Interviewer: The target is a DUF6894 family protein from Roseomonas elaeocarpi: MPLYYFDTIAGSGLIRDAIGMDYPDDGTARREAIAALPNIAADELPDGDLRIFSVIVRNDKERAIFIADLTLTGRWLR

The starting nanobody, numbered sequentially, is: QVQLVESGGGLVQAGDSLRVSCAGSGFDFEDYVLGWFRQAPGKEREFVASILLANFTEYADSVRGRFTISRDNAESMMYLQMNSLKPEDTAVYYCAAGEYTAGPGTKPSDFDYWGQGTQVTVSS

The predicted pose of the binder on its target:
């Protein structure tokens, strides 16, 4: 199975994945990146109205092939 | 063919603001890490600012709080807004693009493509 790397971007900055994980194909790696975003957001839960959390998937040639963003926005209604 | 073309340089007074632009063509702008570097006469090219695929930004300490990097992927444009300019900011400003492979893109070796530069001169 090909090796994939999952770099994360959150309020704490960029964290490069130096270890990686084996998945059967790019589509599976994509799904795993999307699935990881809620956990990243939960760990970084912002005090502000706008937060963006991202995962970048790199393949075994270390080329970025996919990025997913999760955006939290909020506003006062009263 | 990958091309990067800077514009918006000029002569300004200390304390003024100036916005320089970088137009990209021949590649998918959204897939690249983008950066600004500058070079004063007799000095090495130095990092100014970078912006990653997820719009994560990094700045040199000497410009943090005064300069703002941004990108418009739909128009293939990158910008550097320079406020509170100082004579020490006088340099040729270069835009750069590189594949995302490691970290925030703060070294010239992180970038594959470079523009020809635009001169910014700040008089006291």
């Amino acid at each position: 199975m090909p090796l994939y790397y999952f770099d994360t971007i959150a309020g704490s900055g960029l964290i490069r994945d130096a270890i990686g994980m084996d998945y059967p194909d790019d589509g599976t790696a994509r799904r795993e990146a999307i699935a990881a975003l809620p956990n990243i957001a939960a760990d970084e839960l912002p005090d502000g109205d706008l937060r963006i959390f991202s995962v970048i998937v790199r393949n075994d040639k270390e080329r970025a092939i996919f990025i997913a963003d999760l955006t939290l926005t909020g506003r006062w209604l009263r | 063919q990958v091309q990067l073309v800077e514009s918006g340089g000029g002569l300004v007074q200390a304390g003024d603001s100036l916005r320089v632009s970088c137009a990209g063509s021949g590649f998918d702008f959204e897939d690249y890490v983008l950066g600004w570097f500058r070079q004063a006469p007799g000095k090495e090219r130095e990092f100014v600012a970078s912006i990653l695929l997820a719009n994560f930004t990094e700045y040199a300490d000497s410009v943090r709080g005064r300069f703002t990097i941004s990108r418009d992927n739909a128009e293939s444009m990158m910008y550097l807004q320079m406020n509170s300019l100082k004579p020490e900011d006088t340099a040729v400003y270069y835009c750069a693009a590189g594949e995302y492979t490691a970290g925030p893109g703060t070294k010239p070796s992180d970038f594959d493509y470079w523009g020809q530069g635009t001169q910014v001169t700040v008089s006291s």

Designer: Every structure and binding outcome here comes from a model, not from measurement.

Interviewer: Take E99L/Y100K, in the binder's CDR3. Glu99 forms a salt bridge with target Arg63, while Tyr100 hydrogen-bonds to Asp7 and lies against Ile56, Arg58 and Ala64. What happens to the interaction?

Designer: It is predicted to loosen greatly, with no reliable pose. Lysine could pair with Asp7 but probably cannot replace the ring's broad packing, though either edit may be responsible.

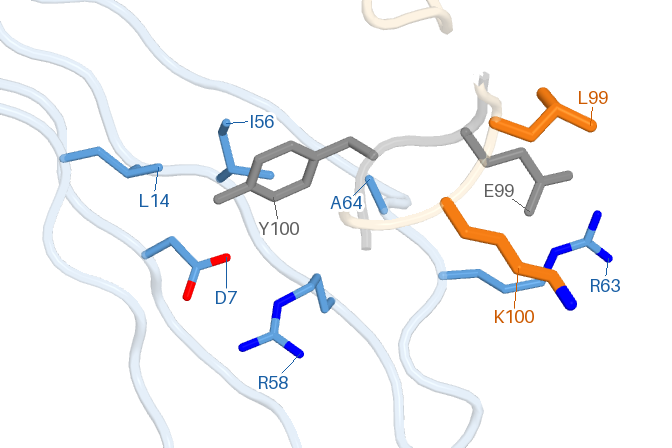
E99L/Y100K is overlaid on the reference pose near target Asp7, Arg58 and Arg63, with old side chains gray, new ones orange and target residues blue. Dashes in these pictures mark polar contacts in a single prediction; some don't hold up in repeat predictions, and the text doesn't count them.

Interviewer: E99D/G103V shortens that salt-bridging acid and enlarges a CDR3 glycine that grazes target Leu14 and Arg16. Which way does affinity move?

Designer: Sharply downward, by prediction, and the model cannot place the binder confidently. Aspartate may fall short of Arg63, or branched valine may restrict the loop.

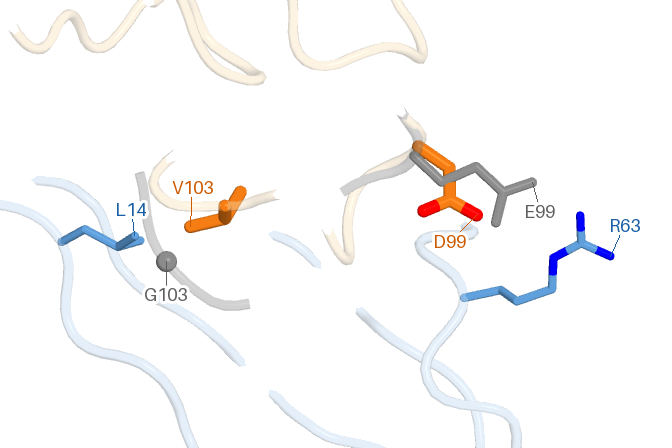
E99D/G103V is overlaid on the reference pose beside target Leu14 and Arg63.

Interviewer: In CDR3, Ala102 brushes target Arg16, and Pro104 brushes Leu14. If I order A102G/P104D, should I expect better or worse binding?

Designer: Better, the model says, so this becomes the reference. Gly102 lightly meets target Asp7, Leu14, Arg16 and Arg58, and Asp104 still skims Leu14. Losing a methyl group and a rigid proline may let the loop settle more comfortably.

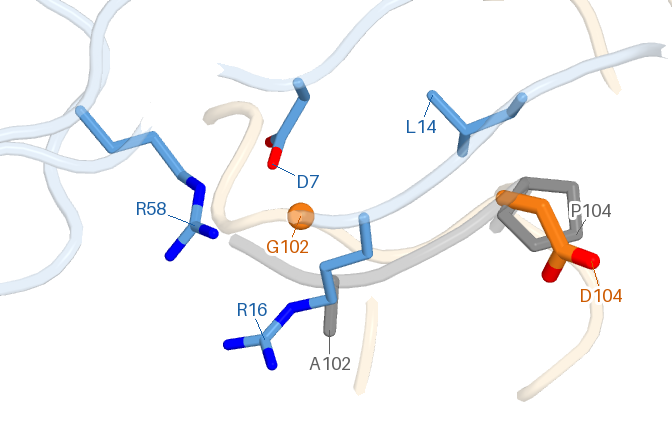
A102G/P104D is shown with target Asp7, Leu14, Arg16 and Arg58.

Interviewer: Neighboring Thr101 just reaches target Arg16, Arg58 and Glu62, and Asp104 has that faint Leu14 contact. Is T101W/D104L going to bind worse?

Designer: Yes, much worse in the prediction, with no dependable pose. Tryptophan may be too bulky among those charged side chains, and leucine may be left exposed to water.

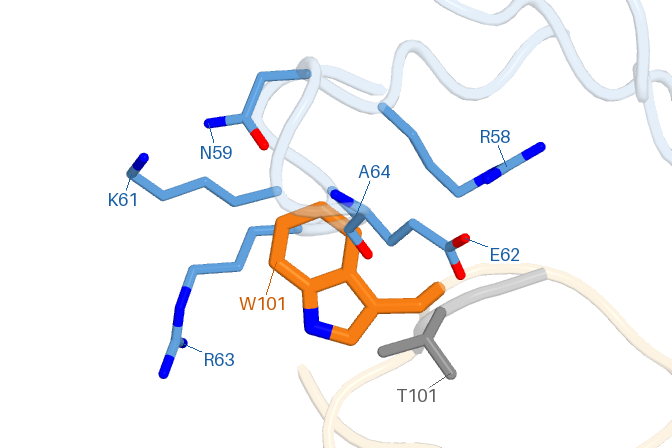
T101W is overlaid on the reference pose near target Arg58, Glu62 and Arg63.

Interviewer: Would L53I/Y100Q/G102A be a step backward? In this reference, CDR2's Leu53 rests on target Ile67, Tyr100 bonds to Asp7 and packs against Leu14, Ile56 and Arg58, and Gly102 keeps its light contacts.

Designer: Yes, a long predicted step back, without a trustworthy pose. I suspect Y100Q most: isoleucine is a conservative replacement and Ala102 works in the starting design, whereas glutamine gives up the aromatic surface.

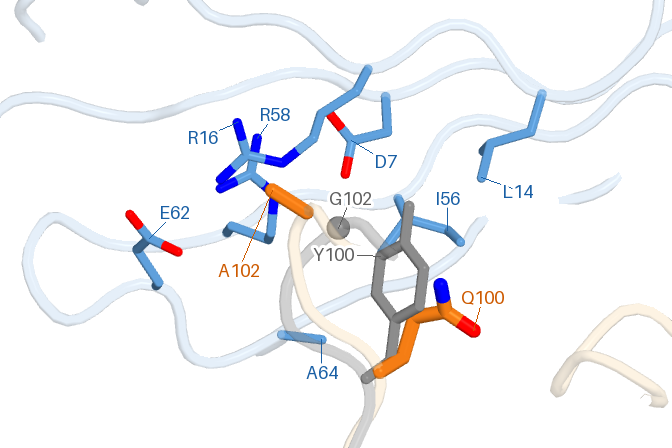
Y100Q and G102A are overlaid on the reference pose near target Asp7, Ile56 and Arg58.

Interviewer: Phe56 in CDR2 lies against target Ile9 and Gly13, and Gly103 grazes Leu14. Would I regret ordering F56L/G103S?

Designer: Not really; predicted binding is about the same, and the reference stays. Leu56 covers target Ile9, Ser12, Gly13 and Leu14, while Ser103 remains peripheral. That patch seems to accept a hydrophobic side chain without a ring.

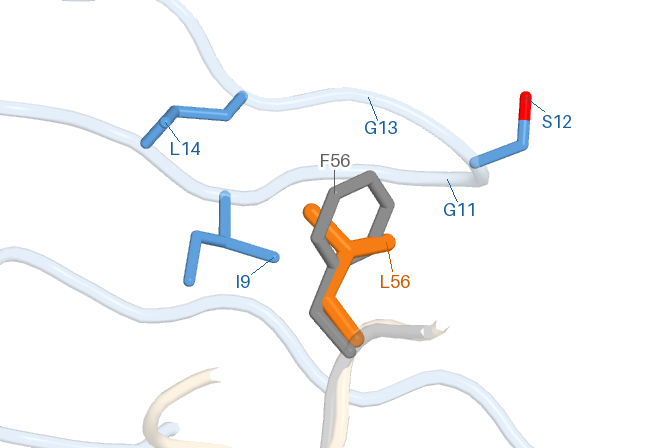
F56L is shown against target Ile9, Ser12, Gly13 and Leu14.

Interviewer: L53T/F56T/G102S changes the residues on target Ile67 and Ile9, plus the glycine near Arg16. What does that do to the interaction?

Designer: The model loosens it drastically and finds no convincing pose. Two small, polar threonines probably cover the target's isoleucines poorly, although serine could contribute.

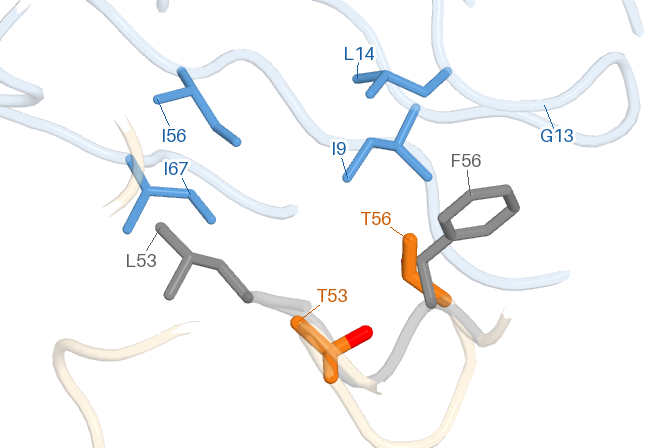
L53T and F56T are overlaid on the reference pose near target Ile9, Ile56 and Ile67.

Interviewer: Y100N/T101P/D104G replaces the tyrosine bonded to target Asp7, the threonine near Glu62 and the aspartate near Leu14. Where does affinity go?

Designer: It likely falls steeply, and the pose becomes uncertain. Asparagine cannot span the surface tyrosine covers, and proline and glycine may reshape the loop as well.

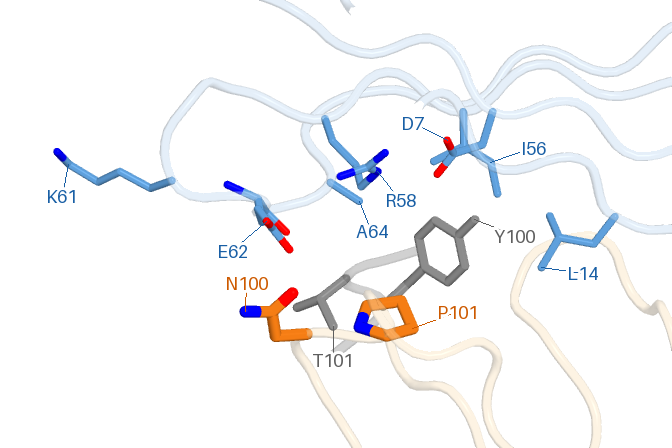
Y100N and T101P are overlaid on the reference pose near target Asp7, Arg58 and Glu62.

Interviewer: The binder's Glu58, in CDR2, has no steady target contact, while Gly102 skims target Asp7, Leu14, Arg16 and Arg58. Is E58V/G102Y a better or worse order than the reference?

Designer: Worse, as modelled. Val58 makes no steady contact either, and Tyr102 only grazes target Arg16 and Glu62. Tyr100 and the Gly103 backbone gain hydrogen bonds to Arg16, but Tyr100 loses its packing on Leu14. The added ring may push the loop into a less favorable position.

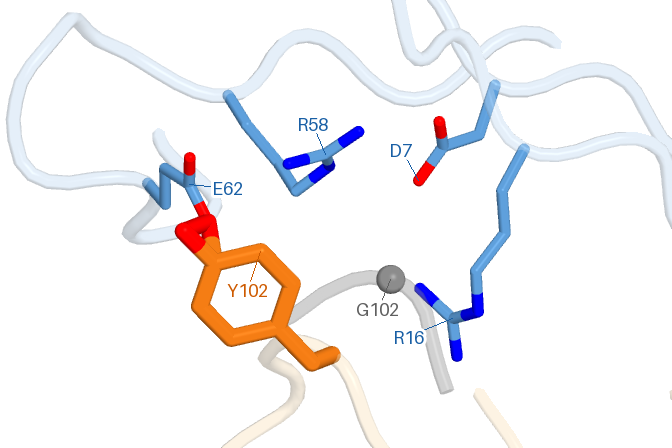
G102Y is shown with target Asp7, Arg16, Arg58 and Glu62.

Interviewer: Y100F/D104W removes the hydroxyl from the ring beside target Asp7 and enlarges the residue brushing Leu14. Will it bind worse?

Designer: Yes, far worse by prediction, with no reliable placement. Phenylalanine lacks the hydroxyl to bond with Asp7, which suggests a ring alone is insufficient, but Trp104 could also be the cause.

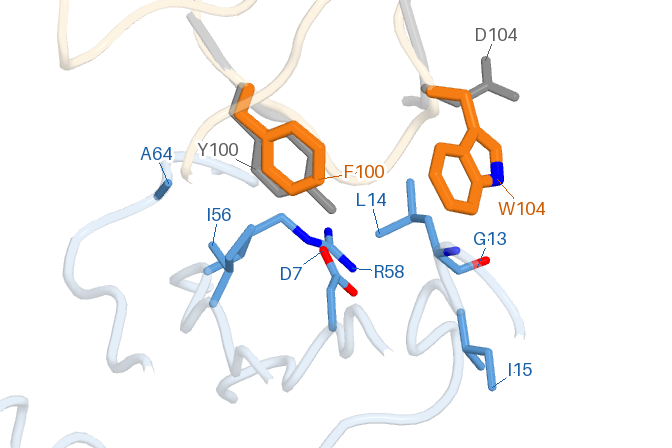
Y100F/D104W is overlaid on the reference pose near target Asp7, Leu14 and Arg58.

Interviewer: Phe56 still sits on target Ile9 and Gly13, and Glu99 only grazes Arg63 in this reference. Would F56Y/E99W set the binder back?

Designer: No, it is a predicted step forward and becomes the reference. Tyr56 keeps those contacts and adds target Leu14. Trp99 packs against Arg63 and hydrogen-bonds to the Ala64 backbone. Tyr100 also gains a backbone-to-backbone bond with Ala64, while losing Leu14. An indole lying against arginine may offer more than a marginal charge pair, though the two edits share the credit.

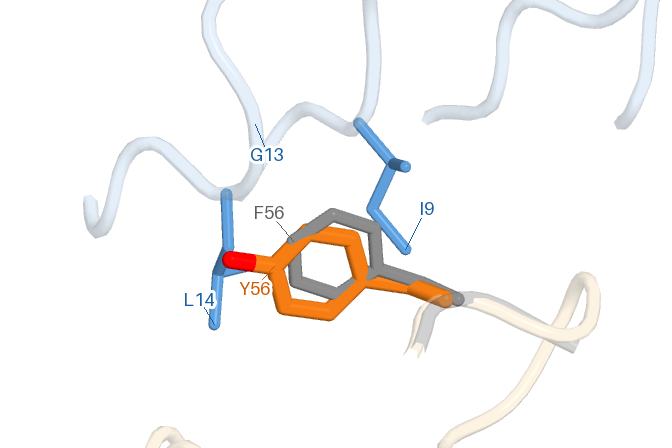
F56Y is shown against target Ile9, Gly13 and Leu14.

Interviewer: Leu52 in CDR2 brushes target Leu14, Leu53 now packs against Ile56 and Ile67, and Gly102 skims Asp7, Arg16 and Arg58. Is L52F/L53R/G102I an order I'd regret?

Designer: Probably; computed binding is much worse. Phe52 packs on target Ile9 and Leu14, and Arg53 keeps Ile67 and forms a salt bridge with Asp69. Ile102 bonds through its backbone to Arg16 and packs on Glu62, which Thr101 loses. These new contacts don't explain the drop, but losing Ile56 at position 53 or crowding the loop might.

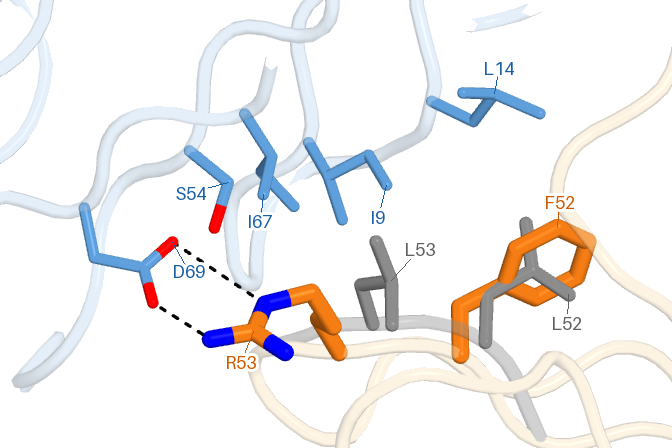
L52F and L53R are shown near target Ile9, Leu14, Ile67 and Asp69, with the old binder overlaid on the new pose.

Interviewer: Thr101 rests on target Glu62 in the reference, and Gly102 lies near Arg16. What does T101S/G102Y do to the interaction?

Designer: It loosens it in the model. Residues 100 through 103 all hydrogen-bond to target Arg16, and Tyr102 packs on Glu62 and bonds with its backbone. The contacts alone would suggest a gain. Both candidates with Tyr102 lose ground, so this loop may favor glycine's small size and flexibility.

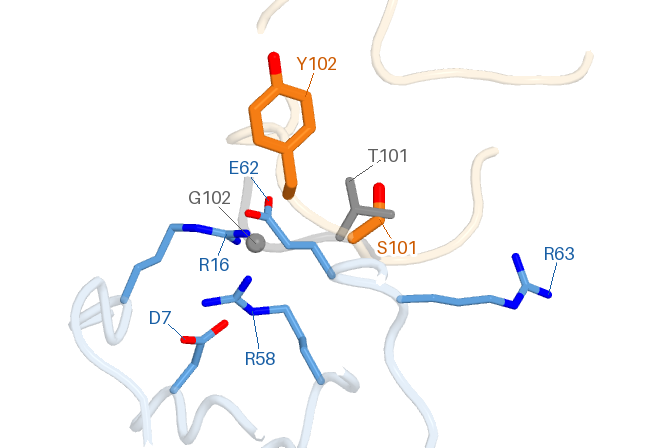
T101S/G102Y is shown with target Arg16, Arg58 and Glu62.

Interviewer: L53K/Y100P replaces the leucine on target Ile56 and Ile67 and the tyrosine bonded to Asp7 and Ala64. Which direction does affinity take?

Designer: Far downward, the model predicts, with no credible pose. Proline has neither the hydroxyl nor a backbone NH to donate, and lysine brings charge to a hydrophobic patch.

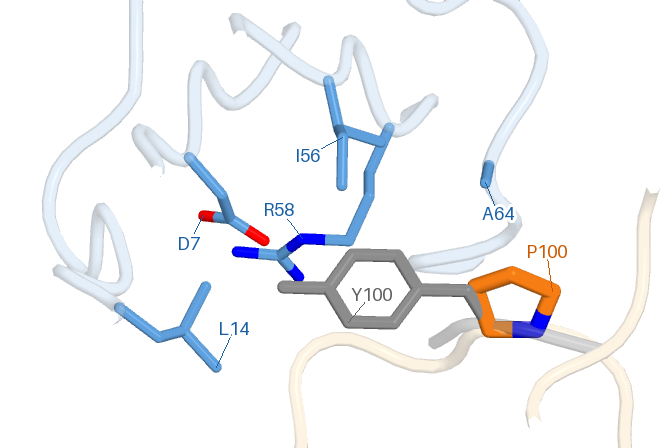
Y100P is overlaid on the reference pose near target Asp7, Ile56, Arg58 and Ala64.

Interviewer: L53G/D104N edits that same leucine and the aspartate skimming target Leu14. Should I expect better or worse binding if I order it?

Designer: Expect worse. Gly53 scarcely reaches target Ile67, and Asn104 still skims Leu14. The binder's Leu52 gains packing on Ile9 and Leu14, and its Ala54 on Ile52, but that apparently doesn't compensate for uncovering Ile56 and Ile67.

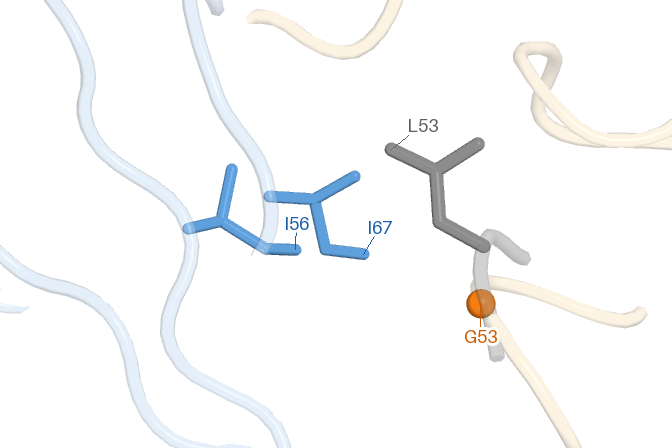
L53G is shown beside target Ile56 and Ile67.

Interviewer: Val33 in CDR1 and Pro108 in CDR3 have no steady target contact, while Leu53 covers target Ile56 and Ile67. Is V33T/L53I/P108E going to bind worse?

Designer: No, it is predicted to bind better and becomes the reference. Ile53 keeps both isoleucine contacts, Ala54 gains target Ile9, and Asn55 gains target Ile52. Thr33 and Glu108 make no steady contact, so any effect is probably indirect. CDR2 may sit more snugly, and the earlier loss with L53I likely comes from its accompanying edits.

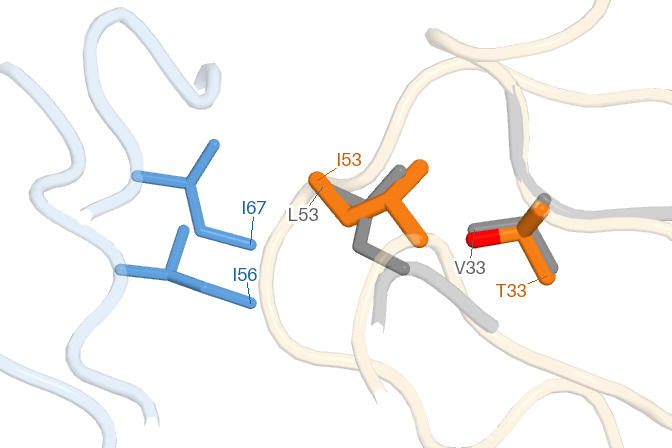
L53I and V33T are shown with target Ile56 and Ile67.

Interviewer: Which design comes out best overall?

Designer: That one, which carries V33T/L53I/F56Y/E99W/A102G/P104D/P108E. It has a confident modelled interface and far better predicted binding than the start.

Its sequence is: QVQLVESGGGLVQAGDSLRVSCAGSGFDFEDYTLGWFRQAPGKEREFVASILIANYTEYADSVRGRFTISRDNAESMMYLQMNSLKPEDTAVYYCAAGWYTGGDGTKESDFDYWGQGTQVTVSS

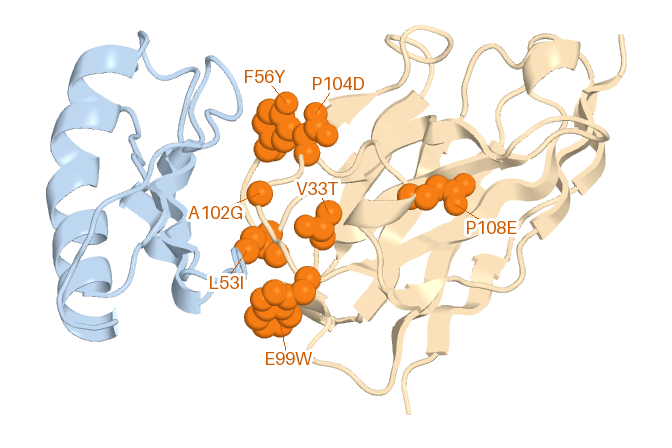
The final complex shows the target in pale blue, the binder in pale orange and side chains that differ from the start as orange spheres.

Interviewer: What does this target want from a binder?

Designer: The predictions favor two groups of contacts. In CDR3, Tyr100 supplies a hydroxyl for target Asp7 and a ring for Ile56, Arg58 and Ala64. Every candidate replacing it loses a reliable pose, though none changes it alone. Beside it, Trp99 lies against target Arg63 and bonds to the Ala64 backbone, and the compact Thr101 packs on Glu62 and Arg63.

In CDR2, the predictions favor isoleucine or leucine at 53 against target Ile56 and Ile67, and a sizable, largely hydrophobic side chain at 56, such as tyrosine, over Ile9, Gly13 and Leu14. Ala54 and Asn55 extend that packing to target Ile9 and Ile52.

They favor keeping glycine at 102, and avoiding bulk at 101 and 102, large hydrophobic residues at 104, and tiny, polar or charged residues at 53, although all of this is inferred from combined edits. Extra hydrogen bonds to target Arg16 bring no predicted gain in these candidates.